The nanobody covers a largely helical surface, rich in glutamate, and an adjoining strand on the ribosome hibernation promoting factor of an unclassified Zixibacteria bacterium. All structures and binding outcomes described here come from computation rather than measurement.

Target sequence: MQTRITARHYQLNNGIKEFAEERISSLSKFFENIIDVHIILDQERHNQIAELAVKVYGTHLRSKAKSSDMRASIDQAVEKMEQQLKKYKTRLKQKDPEKITRSKTFQMGSLEQPGSF

Starting nanobody: QVQLVESGGGLVQAGGSLRLSCAASGRTRDIIAMGWFRQAQGKEREFVATIGTLLGTTYYTNSVKGRFTISRDDATNTVYLQMNSLKPEDTAIYYCAAKTKPSGRPPTRLELYDYWGQGTQVTVSS

Predicted complex (target, then binder):
């Protein structure tokens, strides 16, 4: 998983960067199939804006939140992204026919299957 | 399960340099920060430097700022500590540590780290 942070019209400090890092780490622990995470922090007048762009297999997900507080905006953007990732994970489980077929038939000596979503 | 292996310690003259390495293996995807702590004889283990594995946020203890640089190679899950302008008071066992659990705190406290290396001796002679 690759990660990056971009600040636009916003002065990034270690406190905000550390907060963002820990919130992103919660995503990666919950959703093991994340390929890329890009967090974009911006400021417009009274709004502090956090945007997440997340790449997973087969699609790109985006979330955006704004408020008067950057930590709150990051939290909200992460929460919105969690909702999208939950829906994605549900669709991935429904499209895994080998789990359904395995419950109908089981064959010892099949290739080992690593844990999946 | 994360395993940490330090290397690069040794004996060096004051004013010299050493580069420590810490290779992480096992469930390295769980690591959110890696860092270095040190313990001089008769003293408590103290924070030296740490780096976040996702965004690269760094922290240093004041006595090493400007002399030590922490860095990470994402491809190899290896953290380095470049130690320049070494002083006799830098003599210690240096421990690599990994943090896998969010804390909401800067990762500068020993109790935040759940995996530890065996340590490597650094001796700085005058």
């Amino acid at each position: 998983m690759q990660t990056r942070i971009t600040a636009r019209h916003y002065q990034l400090n270690n406190g905000i960067k550390e907060f963002a890092e820990e919130r992103i780490s919660s995503l990666s622990k919950f959703f093991e199939n994340i390929i890329d995470v890009h967090i974009i922090l911006d400021q417009e007048r009274h709004n502090q804006i956090a945007e997440l762009a997340v790449k997973v297999y087969g699609t790109h997900l985006r979330s955006k939140a704004k408020s008067s507080d950057m930590r709150a905006s990051i939290d909200q953007a992460v929460e919105k992204m969690e909702q999208q990732l939950k829906k994605y994970k549900t669709r991935l489980k429904q499209k895994d026919p080998e789990k359904i077929t395995r419950s109908k038939t089981f064959q010892m000596g099949s290739l080992e299957q690593p844990g999946s979503f | 399960q994360v395993q940490l292996v330090e290397s690069g310690g040794g004996l060096v003259q004051a004013g010299g340099s050493l580069r420590l390495s810490c290779a992480a293996s096992g469930r390295t995807r769980d690591i959110i920060a890696m860092g270095w702590f040190r313990q001089a004889q008769g003293k408590e283990r103290e924070f030296v430097a740490t780096i976040g594995t996702l965004l690269g946020t760094t922290y240093y203890t004041n006595s090493v700022k400007g002399r030590f640089t922490i860095s990470r190679d994402d491809a190899t899950n290896t953290v380095y500590l470049q130690m320049n302008s070494l002083k006799p008071e830098d003599t210690a066992i240096y421990y690599c540590a990994a943090k896998t659990k969010p804390s909401g705190r800067p990762p500068t406290r020993l109790e935040l780290y759940d995996y530890w290396g065996q340590g490597t001796q650094v001796t700085v002679s005058s």

Numbering runs sequentially along each chain, not by an antibody scheme. Every mutation is in the nanobody, and each mutant is built from and compared with the best design so far, initially the starting sequence.

For the A33G/R109P mutant, we expect much weaker binding than for the starting design. Neither Ala33 in CDR1 nor Arg109 in CDR3 steadily touches the target, so contacts do not explain why the mutant has no reliable pose. Glycine and proline may disturb the loop backbones.

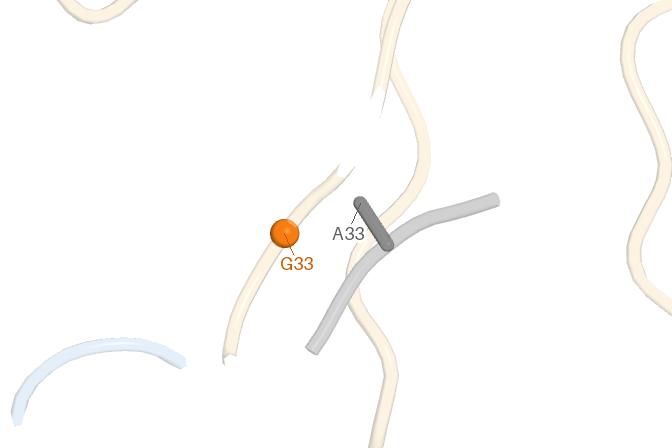
A33G is shown with no target residue close enough to draw; in close-ups the old side chain is gray, the new one orange and target residues blue. These views use one predicted model apiece and draw its polar contacts as dashes; the text counts only contacts that most of the models share.

I32Y/T53Q/T57Q is predicted to weaken the interaction greatly. Beforehand, Ile32 rests on target Ser25, while in CDR2 the Thr53 backbone and Thr57 hydrogen-bond to target Glu21. The mutant cannot be placed with confidence, perhaps because the larger side chains crowd the helix.

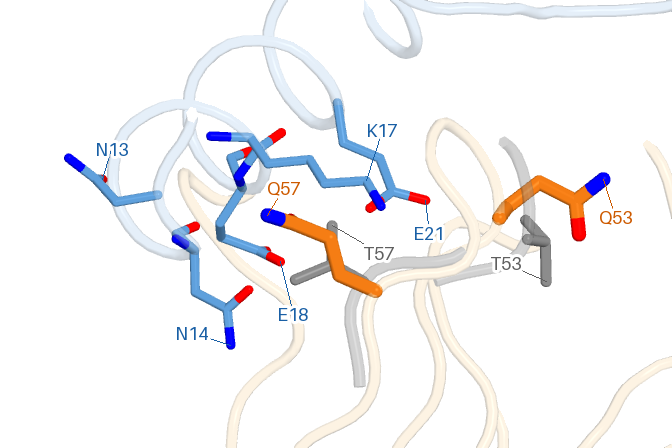
T53Q and T57Q are laid onto the earlier pose near target Asn14, Lys17 and Glu21.

The modelled L54H/T57E/K101D complex is far less tight, with no dependable pose. Leu54 normally lies against target Thr3, Glu21, Ile24 and Ser25, whereas Lys101 only grazes the target. Histidine may fit the leucine site poorly, and Glu57 would replace a partner of target Glu21 with a like charge.

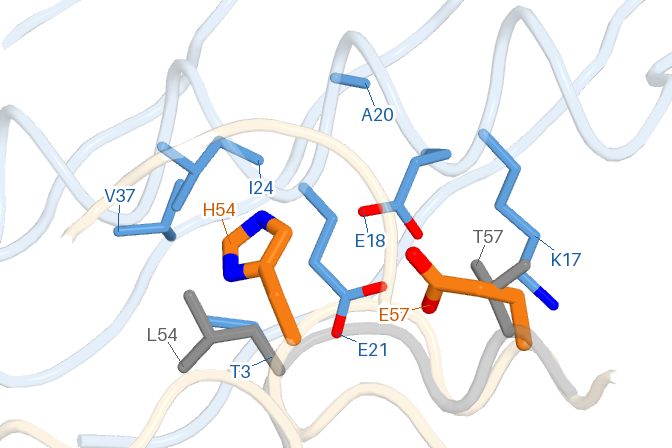
L54H and T57E are laid onto the earlier pose near target Thr3, Glu21 and Ile24.

With G56Y/T57E/K101H, predicted engagement is sharply reduced. Gly56 sits at the fringe of target Lys17 and Glu21, where a tyrosine ring may lack room, and Glu57 again risks repulsion. No clear pose emerges to distinguish these possibilities.

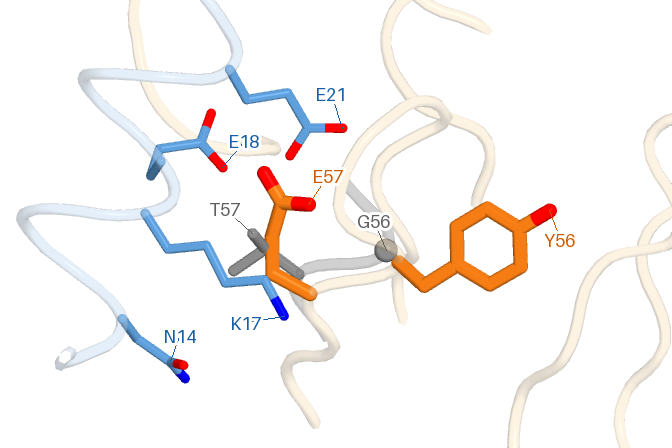
G56Y and T57E are laid onto the earlier pose near target Lys17, Glu18 and Glu21.

For D30R/L54M/T100S, we expect weaker binding. Met54 keeps the backbone hydrogen bond to target Glu21 and reaches Met1, but gives up leucine's contacts with Thr3 and Ile24. Ser100 loses the backbone bond to target Lys29, and Arg30 finds no steady partner. Either loss could account for the decline.

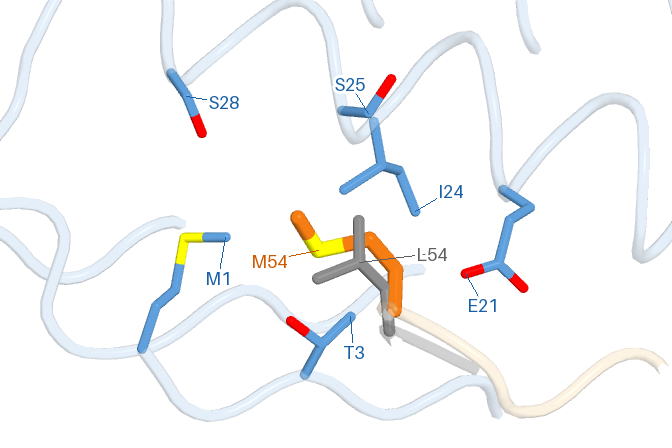
L54M is shown among target Met1, Thr3, Glu21, Ile24 and Ser25.

I32L/L54F/T57S greatly weakens the predicted interaction and leaves the pose uncertain. The changes look conservative, but they reshape the side chains covering target Ser25, Ile24 and Lys17 all at once. Shape may matter here as much as chemical class.

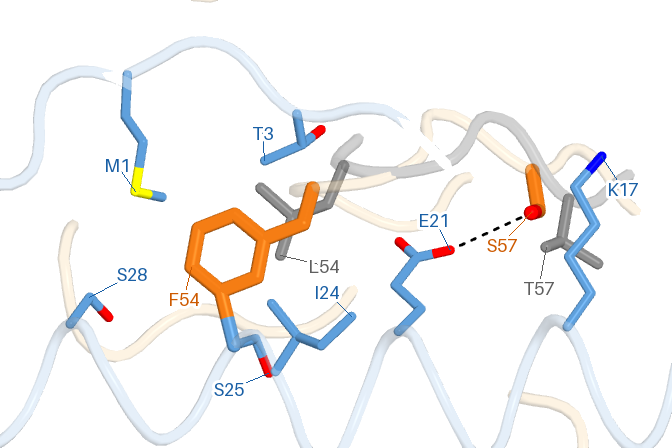
L54F and T57S are shown with target Thr3, Lys17, Glu21 and Ile24.

The A33R/T57V/P102A complex is predicted to be tighter than the starting one. Whereas Ala33 had no steady partner, Arg33 forms a salt bridge with target Glu21. Val57 gives up threonine's hydrogen bond to that glutamate but still covers target Asn14 and Lys17 and adds Glu18. Ala102 settles against target Glu22, which proline only brushed.

Leu54 also reaches target Met1, although backbone bonds from binder residues 53, 54 and 55 to target Glu21, Thr3 and Lys17, respectively, disappear. Pairing a positive charge with the acidic helix plausibly outweighs these losses, but no mutation is isolated. All three are carried forward in the new best design so far.

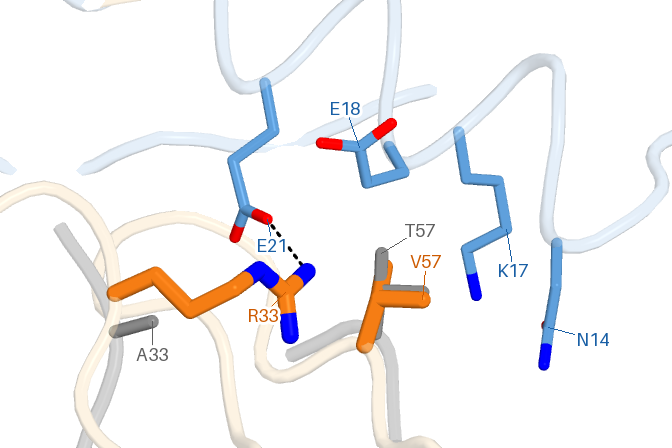
A33R and T57V are shown with target Asn14, Lys17, Glu18 and Glu21.

Y59D/G104R improves predicted engagement over that design. In CDR3, Arg104 trades glycine's backbone bond to target Glu22 for packing on Phe19 and Arg23 and a salt bridge with Asp75, despite the like charge of Arg23. In CDR2, Asp59 loses tyrosine's hydrogen bond to the target Asn14 backbone and lies against the similarly charged Glu18.

The pose also shifts: Val57 moves from target Asn14 toward Glu21, and binder Arg29 leaves target Ser28 and Glu32. The longer reach of Arg104 may help, but its effect cannot be separated from that of Asp59. Both mutations join the best design so far.

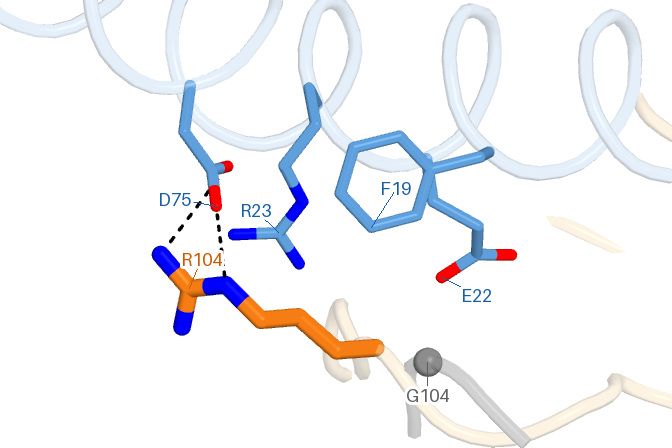
G104R is shown with target Phe19, Glu22, Arg23 and Asp75.

For I32S/V57N/S103L, expected binding is much weaker, and no pose is well supported. Polar groups replace the nonpolar Ile32 on target Ser25 and Val57 on target Lys17, Glu18 and Glu21. Leucine also adds bulk where the Ser103 backbone bonds to target Glu22.

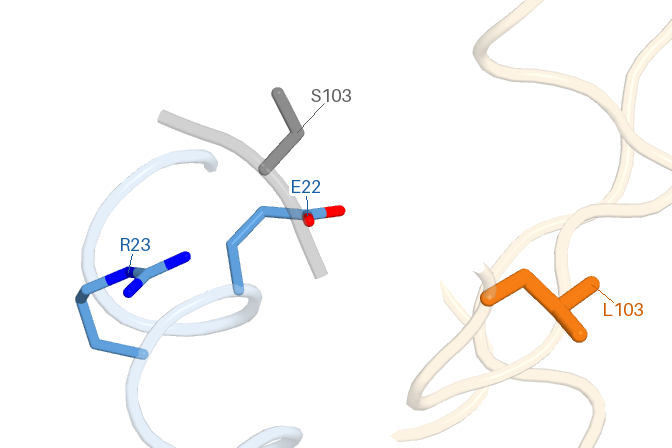
S103L is laid onto the earlier pose beside target Glu22 and Arg23.

G56S/V57A leaves the predicted interaction about unchanged and is not adopted. Ser56 preserves glycine's backbone bond to target Glu21, and Ala57 still touches Lys17 and Glu18, though no longer Glu21. Leu55 regains its backbone bond to target Lys17, while Thr58 loses its bond to target Asn14 and Arg104 leaves target Phe19. These exchanges appear to balance.

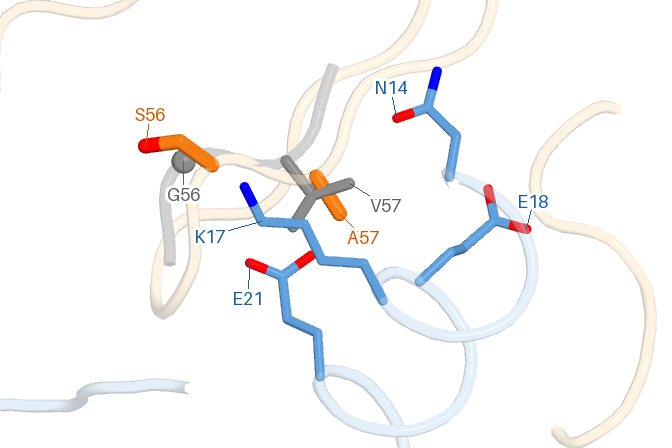
G56S and V57A are shown with target Asn14, Lys17, Glu18 and Glu21.

The R33K/L54F/K101N complex is computed to be far less tight, without a trustworthy pose. Arg33 now bridges target Glu21 and Glu22, which the single amine of lysine may struggle to do, while Lys101 hardly touches the target. Phe54 featured in an earlier steep decline, however, so lysine cannot be singled out.

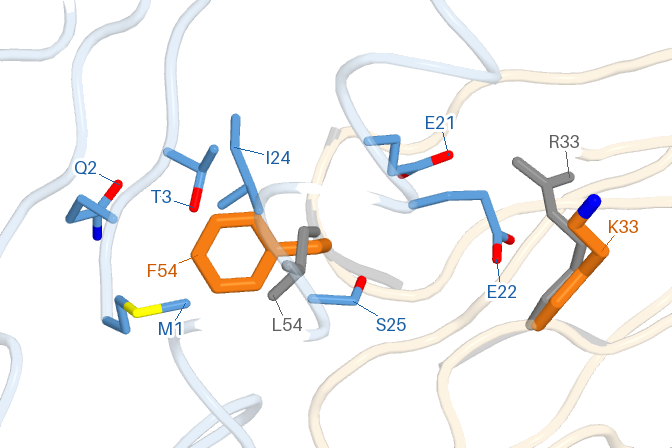
R33K and L54F are laid onto the earlier pose near target Thr3, Glu21, Glu22 and Ile24.

With L55F/G56S/R104G, predicted engagement is comparable to that of the best design so far, which is retained. Phe55 keeps leucine's contacts with target Thr3, Arg4, Ile5 and Glu21 and extends to Ile24 and Ile39. Ser56 holds its backbone bond, Leu54 and Val57 gain backbone bonds to target Thr3 and Glu21, and Arg29 returns to target Glu32. Gly104 forfeits the salt bridge to target Asp75. Either the gains compensate or that bridge contributes little.

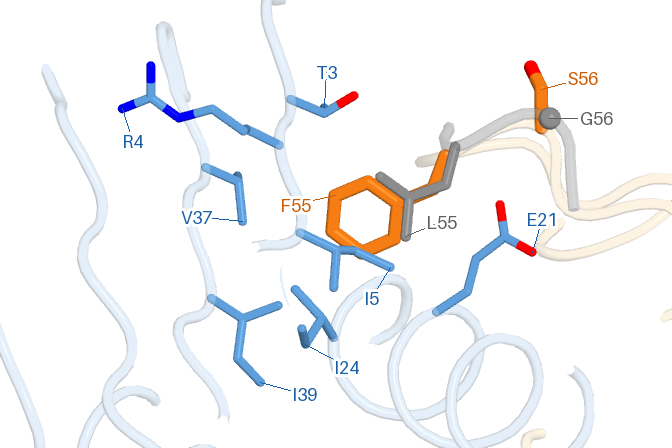
L55F and G56S are shown with target Thr3, Ile5, Glu21, Ile24 and Ile39.

For I32S/K99H, we expect far weaker binding. Serine removes the nonpolar cover over target Ser25, and histidine, shorter and mostly uncharged, is unlikely to maintain the salt bridge from Lys99 to target Glu22. The resulting pose is too uncertain to interpret.

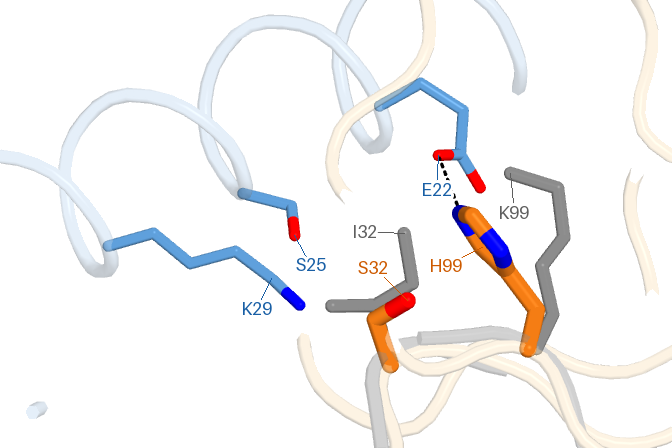
I32S and K99H are shown with target Glu22, Ser25 and Lys29.

I32A/L55K is predicted to weaken the interaction severely, and its placement is unresolved. Alanine shortens the side chain on target Ser25. Lysine puts a charge where Leu55 meets target Ile5 and Arg4, a setting that seems better suited to leucine or phenylalanine.

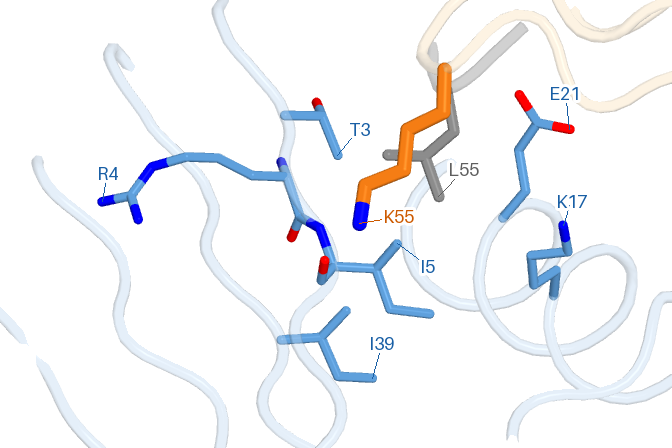
L55K is laid onto the earlier pose near target Thr3, Arg4, Ile5 and Ile39.

The G52S/L54R/T100L complex is much less tight in the prediction, with no settled pose. Gly52 and Thr100 only skim target Glu21 and Lys29, respectively. The more evident liability is a long, charged arginine where Leu54 meets target Met1 and Ile24.

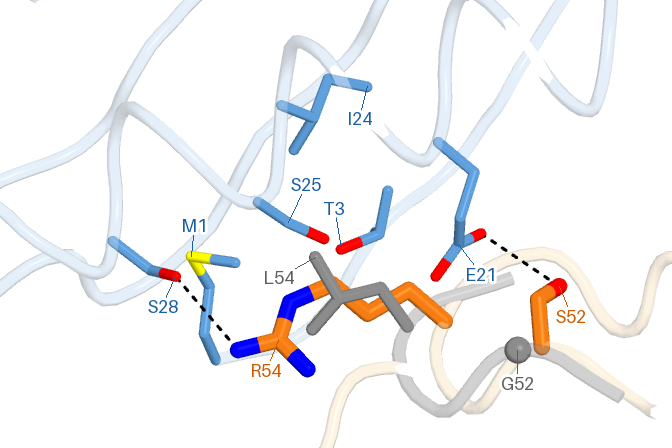
G52S and L54R are shown with target Met1, Thr3, Glu21 and Ile24.

With G52S/L54F/P107T, computed engagement is greatly reduced and the pose again indefinite. Threonine replaces the Pro107 ring that rests on target Glu18. Both Ser52 and Phe54 recur from other poorly rated mutants, so any of the three could contribute.

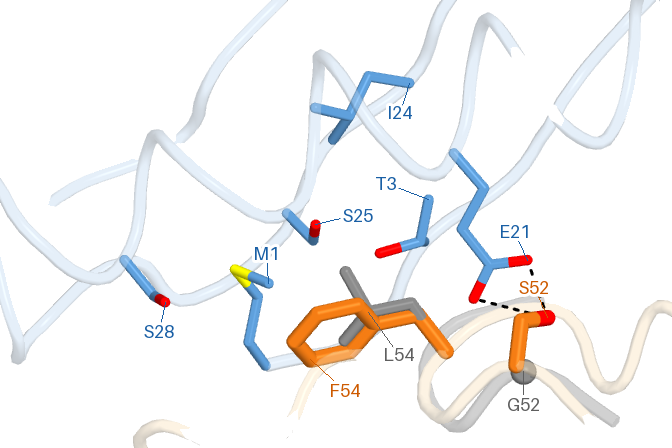
G52S and L54F are shown with target Thr3, Glu21, Ile24 and Ser25.

For G52D/V57E, expected binding is much weaker, with no credible pose. Gly52 borders target Glu21, and Val57 lies on both Glu18 and Glu21. Placing carboxylates at these positions probably causes repulsion.

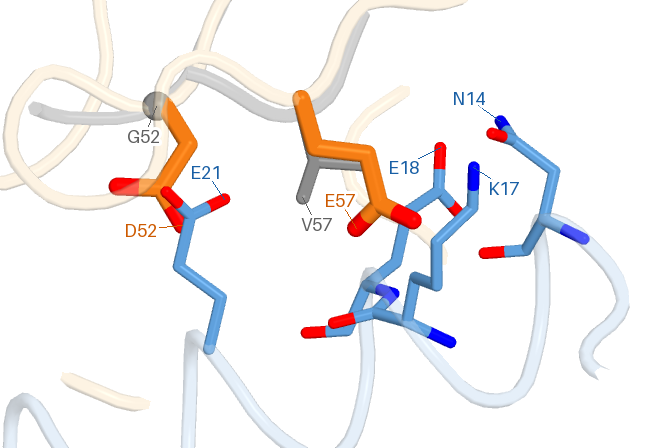
G52D and V57E are laid onto the earlier pose near target Lys17, Glu18 and Glu21.

I32V/R33I greatly weakens the predicted interaction. Val32 still covers target Ser25 and adds Glu22, but Ile33 merely rests on Glu22, without arginine's salt bridges to Glu21 and Glu22. Thr53 and Val57 gain backbone bonds to target Glu21, while Val57 stops packing against it. The lost charge pairing is a likely cause, although every other mutant altered at position 32 also fares badly.

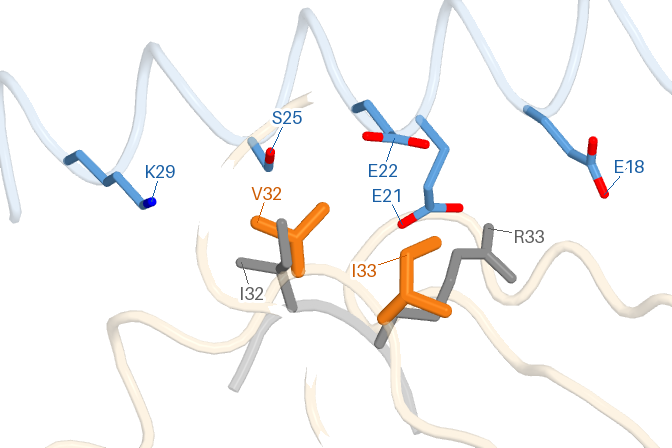
I32V and R33I are shown with target Glu21, Glu22 and Ser25.

The best design overall carries A33R/T57V/Y59D/P102A/G104R. It is predicted to bind far more strongly than the starting nanobody, with moderate confidence in the modelled interface.

Final sequence: QVQLVESGGGLVQAGGSLRLSCAASGRTRDIIRMGWFRQAQGKEREFVATIGTLLGVTDYTNSVKGRFTISRDDATNTVYLQMNSLKPEDTAIYYCAAKTKASRRPPTRLELYDYWGQGTQVTVSS

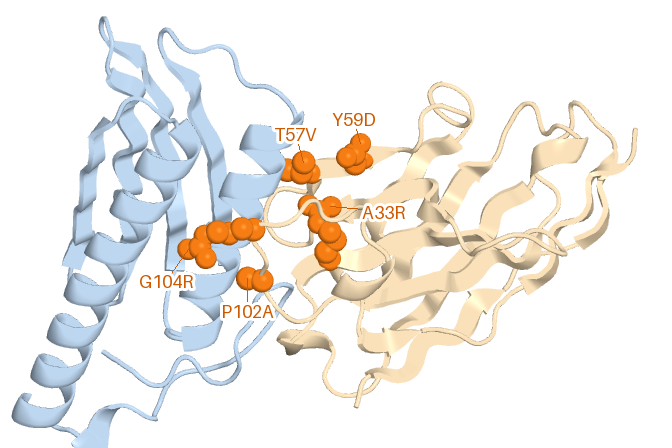
The final complex is shown with the target pale blue, the binder pale orange and side chains that differ from the start as orange spheres.

The predictions favor a binder that meets target Glu21 and Glu22 with positive charge, supplied by Arg33 and Lys99, and with backbone hydrogen bonds from CDR2 and Ser103. Nonpolar side chains complete the interface: Ile32 on target Ser25, Leu54 against target Met1, Thr3 and Ile24, and leucine or phenylalanine at position 55 near target Ile5. Small residues suit the rest of the loop, with glycine at 52, glycine or serine at 56, and valine or alanine at 57. Arg104 offers a bridge to target Asp75 but appears dispensable when other contacts are gained.

The predictions disfavor acidic residues at positions 52 and 57, a charge at 55, and every tested replacement of Ile32, Leu54 or, once installed, Arg33. Because the mutations always come in combination, these preferences for individual positions remain inferences.